A minibinder against a DUF4864 domain

A leucine on one helix of the target, a DUF4864 domain-containing protein, drew side chains from both ends of an 84-residue minibinder in the starting model. Alanines, serines and a glutamine lay along the same helix, with a glycine and an aspartate in a nearby loop. Every structure and outcome described here was computed, and no measured affinity supports them.

The target sequence: MPRRHSHFCSRFLAPLLAALALGGALHSAQADTLKTEAEVRALADKVMAEAGAGRTDDAYGLLSPYSLVDIRALENARTQARSSRMAIEALVGNSVGYEFIRSEKVGQSLLKLTYIEKTERQAIPWMFIFYKAPTGWAVSTFSNGADVDALFDH

The starting binder: AVRLVLETLERAAAVEGPPFEELADLMRRYRAADPEERRRIRAELRRAYHRVRDEYKRKHGADSNSALTVLRLFLQNPGADSDD

Computed backbone of the complex, before any changes:
């Protein structure tokens, strides 16, 4: 019955190709990078200000537009962080701030920023790696919750 | 904190599968256990934590996720035995 329409729509304008052809990716690609290392640091500072205020989900929301990582993987990490926050707070107390620890650069295209989230009872490390793509700086990787002793072995 | 740690591990198990199911099962046993048994299960949880974290790093290239972080913090806090 709709076989002719299905073949026409699917083969000619596959759902994924049709979405890309309508320009959504064009706008997202240009809006999702940062021009300078100073802007990268300012973004990470804003992310950590939210984390240090105990608004971890908002911290992820600030970072999300600048991520080159698969959006499903990022949303899964965000969901896990949201669902883990109560457990973390029960174990180490509420967030009370943040502190920038160091910046590390490898060549001209990789920048690693390290912070701690400060809680009532412990520090929680946060790490961001930015990559300089042709369009500008974007997030390659980030993590939090590593053991603090790794911060001392440098 | 015990109930929240268990819930965190259970959500991770739904996504990551069997290694995190082992952690969730141990944590369920922990929640149900008396204090003497809890000390023994903490030793089991510590050993399982290291195995699961090493496997996670090999599979994903990352040192930790939110659930492993929660479990590490729990294991580093011997007084965290309240269900709330």
């Amino acid at each position: 019955m709709p076989r002719r329409h299905s073949h026409f729509c699917s083969r000619f304008l596959a759902p994924l190709l049709a979405a890309l052809a309508l320009g959504g990716a064009l706008h997202s690609a240009q809006a999702d990078t940062l021009k300078t290392e100073a802007e990268v640091r300012a973004l990470a500072d804003k992310v950590m200000a939210e984390a240090g205020a105990g608004r971890t989900d908002d911290a992820y929301g600030l970072l999300s537009p600048y991520s080159l990582v698969d959006i499903r993987a990022l949303e899964n990490a965000r969901t896990q962080a949201r669902s883990s926050r109560m457990a973390i707070e029960a174990l180490v107390g509420n967030s009370v701030g943040y502190e920038f620890i160091r910046s590390e650069k490898v060549g001209q295209s990789l920048l690693k920023l390290t912070y701690i989230e400060k809680t009532e009872r412990q520090a929680i490390p946060w790490m961001f790696i930015f990559y300089k793509a042709p369009t500008g700086w974007a997030v390659s990787t980030f993590s939090n919750g590593a053991d603090v002793d790794a911060l001392f072995d440098h | 904190a015990v109930r929240l740690v268990l819930e965190t591990l259970e959500r991770a198990a739904a996504v990551e599968g069997p290694p995190f199911e082992e952690l969730a099962d141990l944590m369920r046993r922990y929640r149900a256990a008396d204090p003497e048994e809890r000390r023994r299960i903490r030793a089991e949880l510590r050993r399982a934590y290291h195995r699961v974290r090493d496997e996670y790093k090999r599979k994903h290239g990352a040192d930790s996720n939110s659930a492993l972080t929660v479990l590490r913090l729990f294991l580093q806090n011997p007084g965290a035995d309240s269900d709330d």

The binder met this surface mainly with its first and fourth helices. Each design was made from the template, the best design up to that point, and compared with it. All swaps were in the binder.

The first design combined Arg11Lys with Leu73Glu. Arg11 had hydrogen-bonded to the target's Ser83, and Leu73 had rested against the target's Ile88, Leu91 and Val92. Predicted affinity was about the same, and the template stayed. Lys11 only grazed Ser83, while Glu73 still lay against Leu91 and Val92. New contacts, including a salt bridge from binder Arg53 to target Asp147, may have offset the losses.

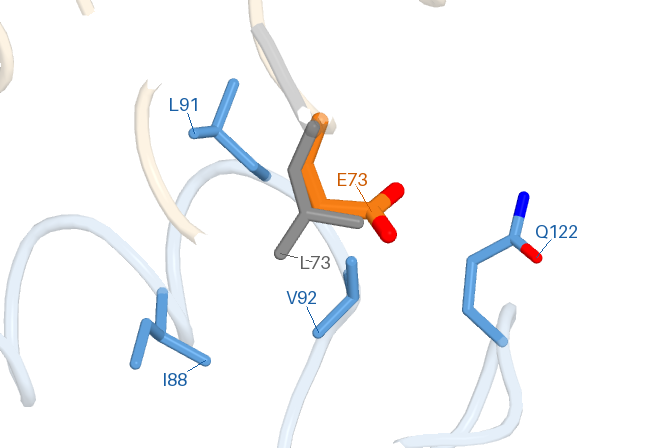
Leu73Glu beside target Ile88, Leu91, Val92 and Gln122, with the old side chain gray, the new one orange and target residues blue. Throughout, dashed lines are the polar contacts of just the one model drawn; the text goes by what most predictions agree on, which may be fewer bonds.

Leu4Tyr changed a first-helix residue that lay against the target's Met86 and Ala87. The swap was predicted to be harmless, though no improvement. Tyrosine kept both partners, while the pose shifted and binder Leu73 left target Ile88. The site seemed to have room for a ring without rewarding it.

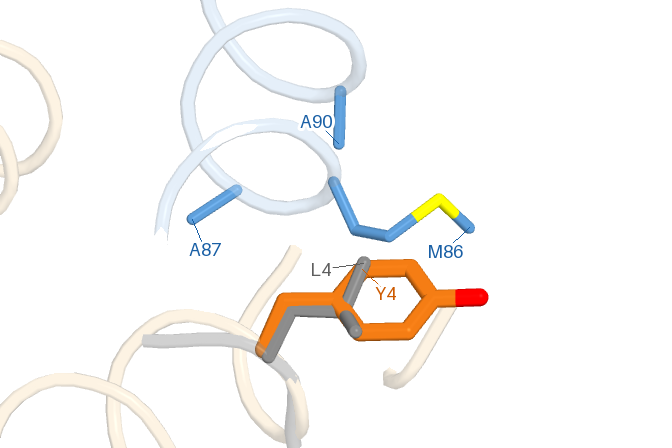
Leu4Tyr near target Met86, Ala87 and Ala90.

Leu4Met came paired with Ala80Trp, in a binder loop where the alanine had brushed target Leu91. Together they were expected to hurt. Met4 retained the leucine's contacts with Met86 and Ala87, and Trp80 found no lasting partner. The cost could not be assigned to either swap alone.

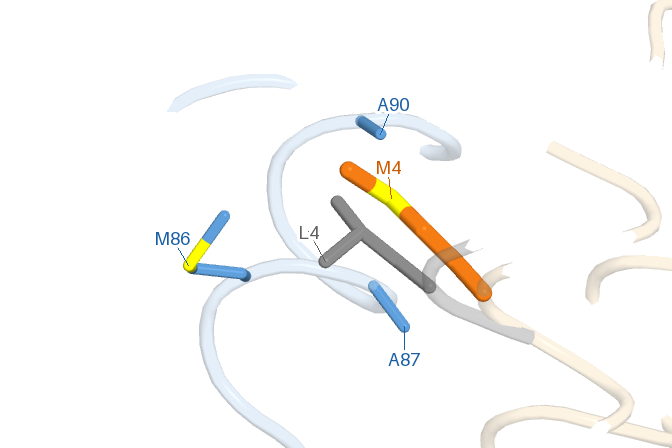
Leu4Met near target Met86, Ala87 and Ala90.

Val70Leu lengthened a fourth-helix side chain seated on the target's Ala87 and Ile88. Predicted affinity was far lower. The leucine also reached target Leu91, but binder Leu73 and Asn77 lost their hold on that residue, and binder Leu4 left target Met86. A larger group in the middle of the interface probably displaced its neighbours.

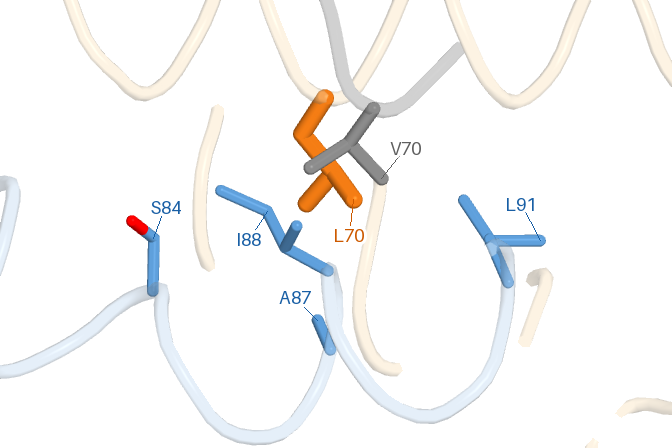
Val70Leu among target Ser84, Ala87, Ile88 and Leu91.

Leu4Phe again replaced the leucine facing target Met86 and Ala87. Predicted affinity hardly moved, and the swap was not kept. Phenylalanine behaved much like tyrosine, holding both contacts while binder Leu73 parted from target Ile88, so the hydroxyl appeared to matter little.

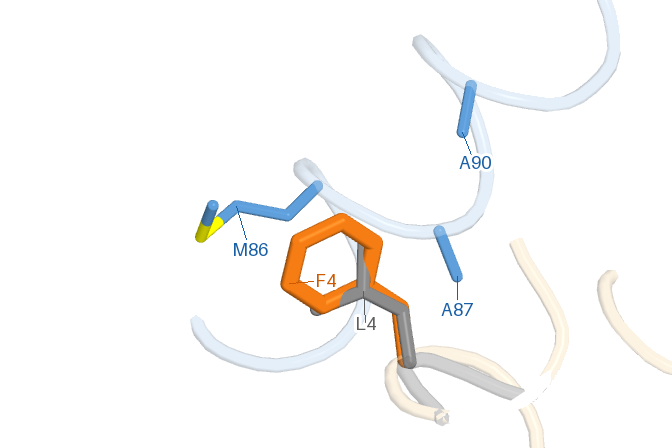
Leu4Phe near target Met86, Ala87 and Ala90.

Thr8Phe and Asn77Asp were made together. Thr8 had lightly touched the target's Ser84 and Ala87, and Asn77 had hydrogen-bonded to the backbone of target Leu91. The pair was predicted to be very harmful. Phe8 spread over Ser83, Ser84 and Ala87, Asp77 lacked the hydrogen bond, and the pose shifted, trading several contacts for others. The ring may have wedged the helices apart, or the loss of asparagine's hydrogen-bond donor may have been responsible.

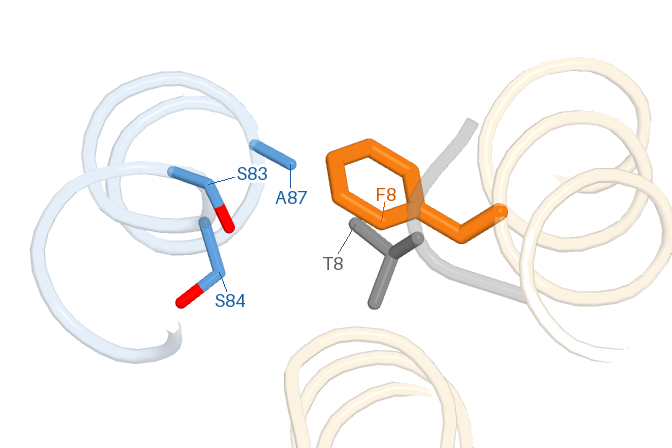
Thr8Phe against target Ser83, Ser84 and Ala87.

Val70Thr put a hydroxyl in place of one methyl on the valine over target Ala87 and Ile88. It was expected neither to help nor to hurt, and the valine stayed. Threonine made only light contact with those residues and with Ser84 and Leu91. Since it has nearly the shape of valine, size seemed more important here than strict hydrophobicity.

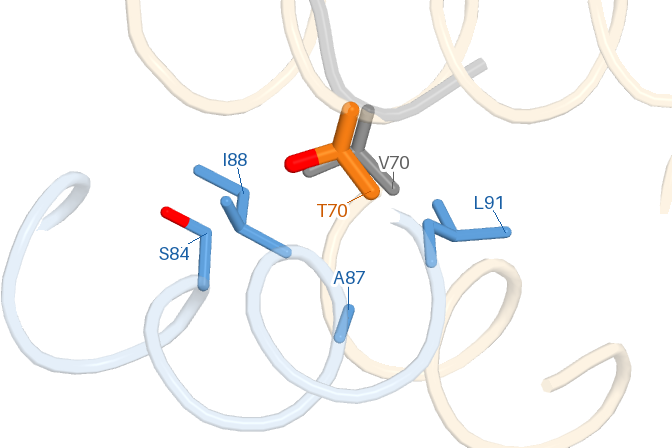
Val70Thr among target Ser84, Ala87, Ile88 and Leu91.

Thr8Val made the reverse exchange, at the threonine that skimmed target Ser84 and Ala87. Predicted affinity was higher, and this design became the template. Valine settled firmly against Ser84. A methyl likely suited this close approach between helices because, unlike a hydroxyl, it can be covered without needing a hydrogen-bond partner.

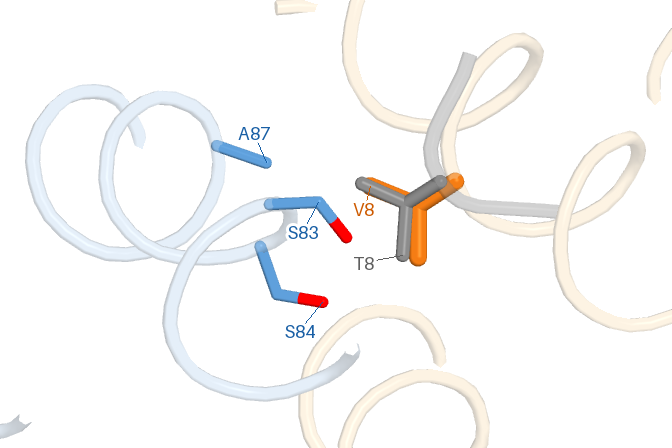
Thr8Val against target Ser83, Ser84 and Ala87.

Ala12Glu was combined with Asp63Leu. Ala12, in the first helix, had no regular contact with the target, and Asp63, in the loop before the fourth helix, had just reached target Ala146. The pair was predicted to be helpful, and both swaps were carried forward. Glu12 lay against target Gln80 and hydrogen-bonded to it, while Leu63 met a nonpolar patch formed by the target's Val69, Ala73 and Phe142. Binder Ser64 gained contact with target Ser143 and a hydrogen bond to the Asn144 backbone, though binder Thr69 lost its bond to target Gly145. Either swap, or both, could have supplied the gain.

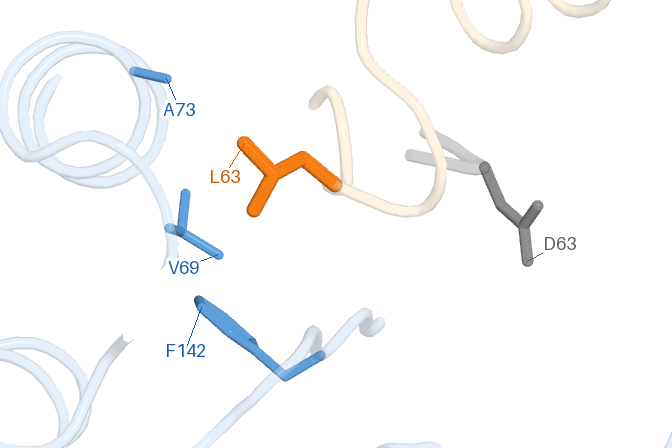
Asp63Leu by target Val69, Ala73 and Phe142, with the old binder laid onto the new pose.

Tyr56Trp enlarged a third-helix residue at the fringe of target Gln80. The swap was expected to help, and it entered the template. Tryptophan itself still made only glancing contact, but binder Val70 now pressed on target Ser84, and binder Leu73 on target Ile88. The effect was probably indirect, perhaps through the seating of the fourth helix.

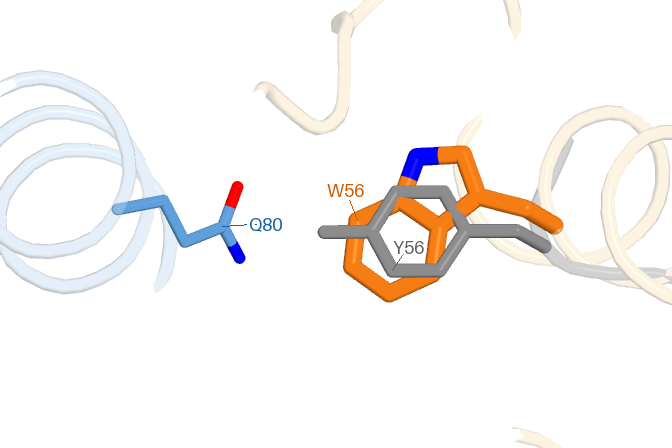
Tyr56Trp near target Gln80.

Leu4Glu brought a charge to the position over target Met86 and Ala87. Predicted affinity was lower. Glutamate kept Ala87 but lost Met86, and binder Val70 came away from target Ser84. Given that both aromatic rings had been tolerated, the methionine seemed to need a nonpolar partner more than a particular shape.

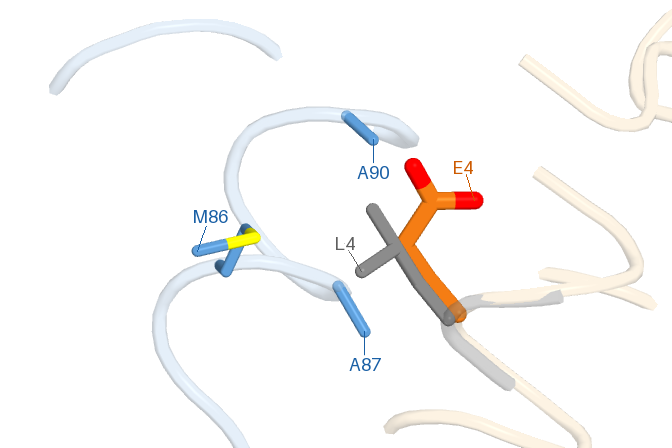
Leu4Glu near target Met86, Ala87 and Ala90.

Ser66Glu altered a fourth-helix serine that sat against target Gln80 and hydrogen-bonded to it through its own backbone. The design had a much lower predicted affinity. Glutamate preserved that bond, added others to the target's Tyr60 and Ser84, and touched Ala81. However, binder Leu63 lost target Ala73, and binder Val70 lost Ser84. The new hydrogen bonds apparently could not repay the cost of fitting a long, charged group into a tight space.

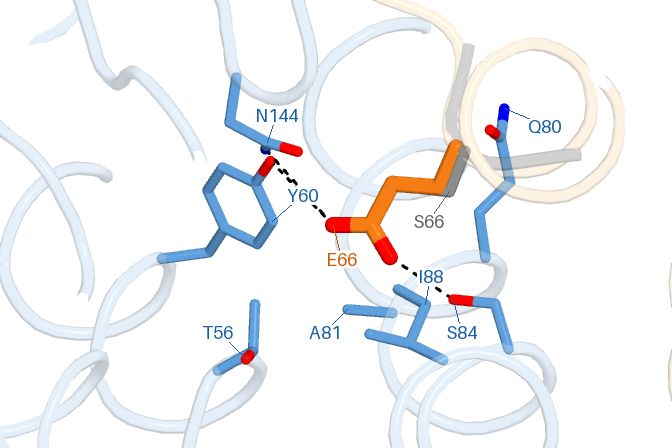
Ser66Glu among target Tyr60, Gln80, Ala81 and Ser84.

Leu63Ala trimmed the loop residue resting on target Ala73 and Phe142. This was predicted to be harmful. Alanine made no stable contact, and binder Glu12 and Val70 loosened from target Gln80 and Ser84, although binder Arg11 and Thr69 recovered earlier contacts. The result suggested that the leucine contributed in its own right, as an anchor for the loop.

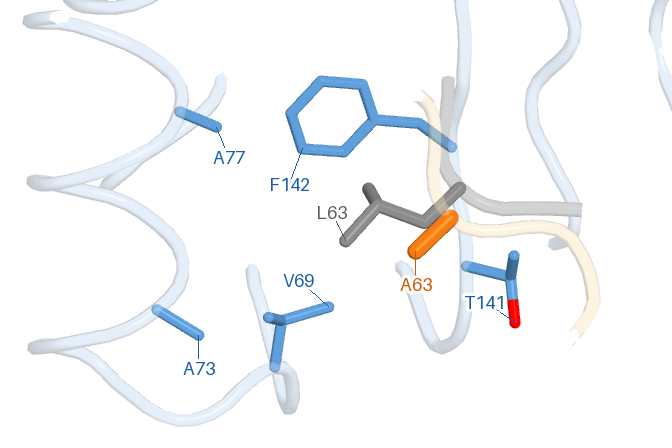
Leu63Ala by target Val69, Ala73, Ala77 and Phe142.

Ala67Phe and Phe74Met both lay in the fourth helix, where Ala67 had grazed target Ser84 and Phe74 had leaned on target Leu91. The combination was expected to hurt. Met74 kept Leu91, and Phe67 met the target's Gln80 and Ser83, but binder Val8 and Glu12 lost their packing against Ser84 and Gln80. Crowding by the new ring was plausible, though neither swap was tested alone.

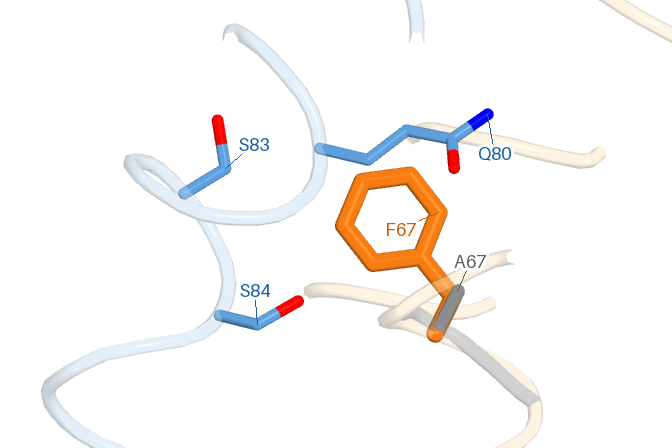
Ala67Phe against target Gln80, Ser83 and Ser84.

Val70Met placed a long, flexible chain where valine now touched target Ser84, Ala87 and Ile88. Predicted affinity came out lower. Methionine held Ala87 and Ile88 but gave up Ser84, and contacts gained by binder Arg11, Ser66 and Ala67 did not compensate. As with leucine, the side chain was probably too long for a site that had accepted valine and threonine.

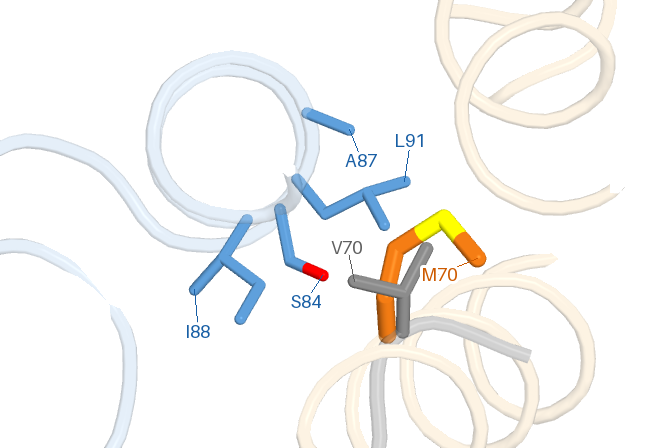
Val70Met among target Ser84, Ala87, Ile88 and Leu91.

Glu55Arg reversed the charge of a third-helix residue with no consistent target contact. It was predicted to be harmless but brought no gain, so the template was unchanged. Arginine likewise stayed clear of the target, which likely explained the indifference.

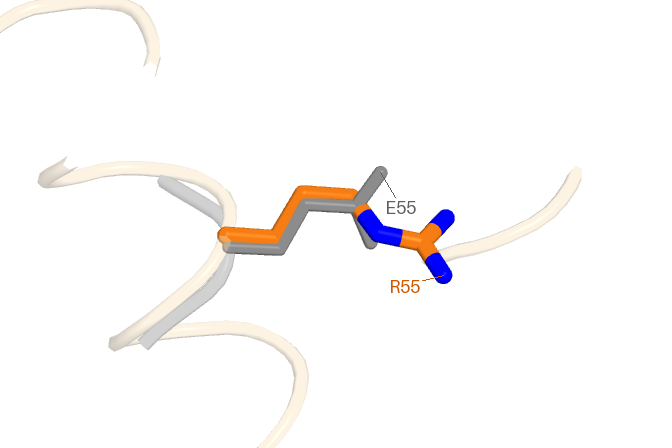
Glu55Arg, with no target residue close enough to be drawn.

Ser66Ile put a branched hydrocarbon in place of the serine against target Gln80. The swap was expected to hurt severely. Isoleucine contacted the target's Ser84 and Ile88 instead, the backbone bond to Gln80 disappeared, and binder Leu63 lost both Ala73 and Phe142. Charged and nonpolar replacements had now each disturbed the Leu63 anchor, pointing to bulk as the shared problem.

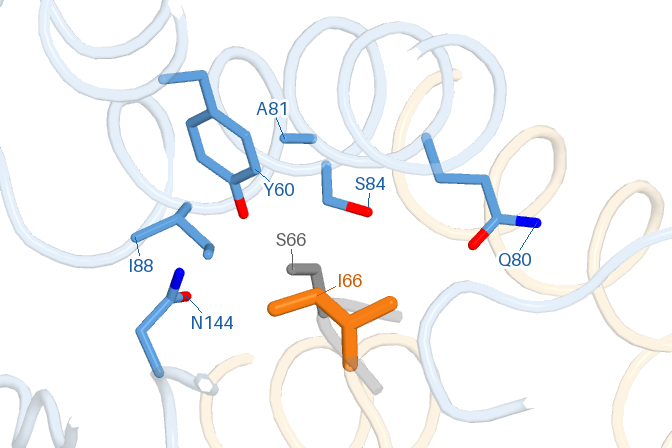
Ser66Ile among target Gln80, Ala81, Ser84 and Ile88.

Ala62Met extended a loop residue that had skimmed the target's strand residues Met127, Thr141, Phe142 and Ser143. Predicted affinity was essentially unchanged, and the alanine was retained. Methionine made fuller contact with all of them and with Ile129. The contacts did not explain why this brought no benefit.

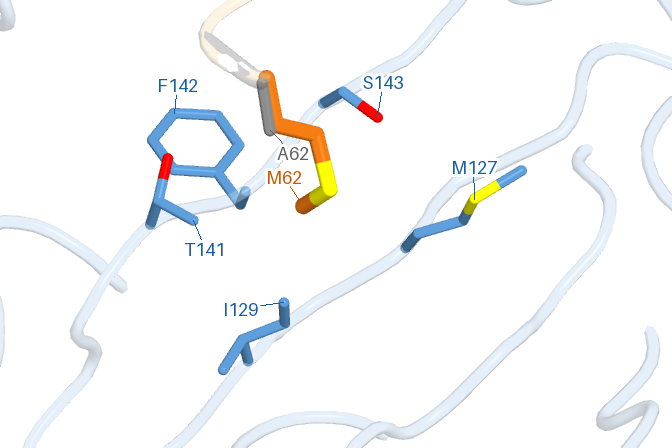
Ala62Met over target Met127, Ile129, Thr141, Phe142 and Ser143.

Leu63Val shortened the side chain on target Ala73 and Phe142 while keeping it branched and nonpolar. Predicted affinity was lower than the template's. Like alanine, valine had no dependable contact, and binder Glu12 and Val70 again loosened from target Gln80 and Ser84. The patch evidently called for leucine's reach as well as its hydrophobicity.

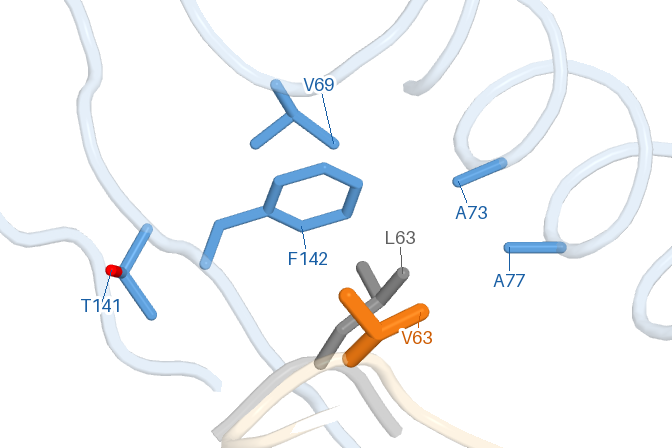
Leu63Val by target Val69, Ala73, Ala77 and Phe142.

The best design overall carried Thr8Val, Ala12Glu, Tyr56Trp and Asp63Leu. Its predicted affinity was far higher than that of the starting binder, and its interface was modelled with confidence.

Its sequence: AVRLVLEVLEREAAVEGPPFEELADLMRRYRAADPEERRRIRAELRRAYHRVRDEWKRKHGALSNSALTVLRLFLQNPGADSDD

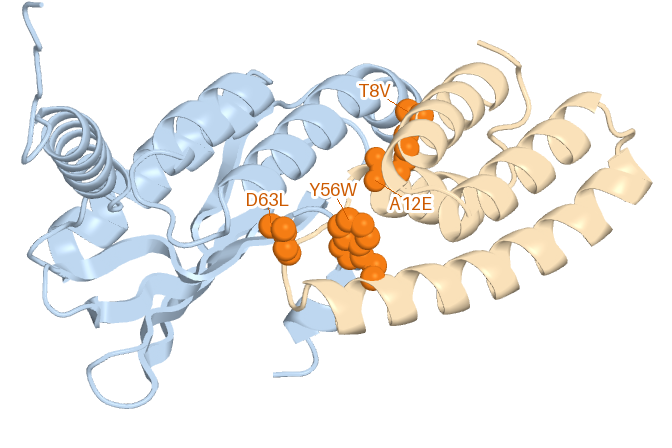
The final complex, with the target pale blue, the binder pale orange and the side chains that differ from the start as orange spheres.

The predictions favored a binder with compact side chains along the middle of the target helix: serine at binder position 66 against Gln80, valine at 8 against Ser84, and valine or the similarly shaped threonine at 70 over Ala87 and Ile88. They favored larger nonpolar groups around that centre, with leucine at 63 reaching the target's Ala73 and Phe142, leucine or an aromatic ring at 4 covering Met86, and tryptophan at 56, which seemed to act indirectly.

In the best model, binder Leu73 and Phe74 covered target Leu91, and hydrogen bonds ran from binder Glu12 to Gln80, Ser64 to the Asn144 backbone, Arg72 to the Gly145 and Ala146 backbone, and Gln76 to Asp147, though their separate worth was not established. The predictions argued against added bulk at 66 or 70, a shorter side chain at 63 and an acidic one at 4. On this target, a residue's new contacts were seldom expected to help when they came at the expense of its neighbours' fit.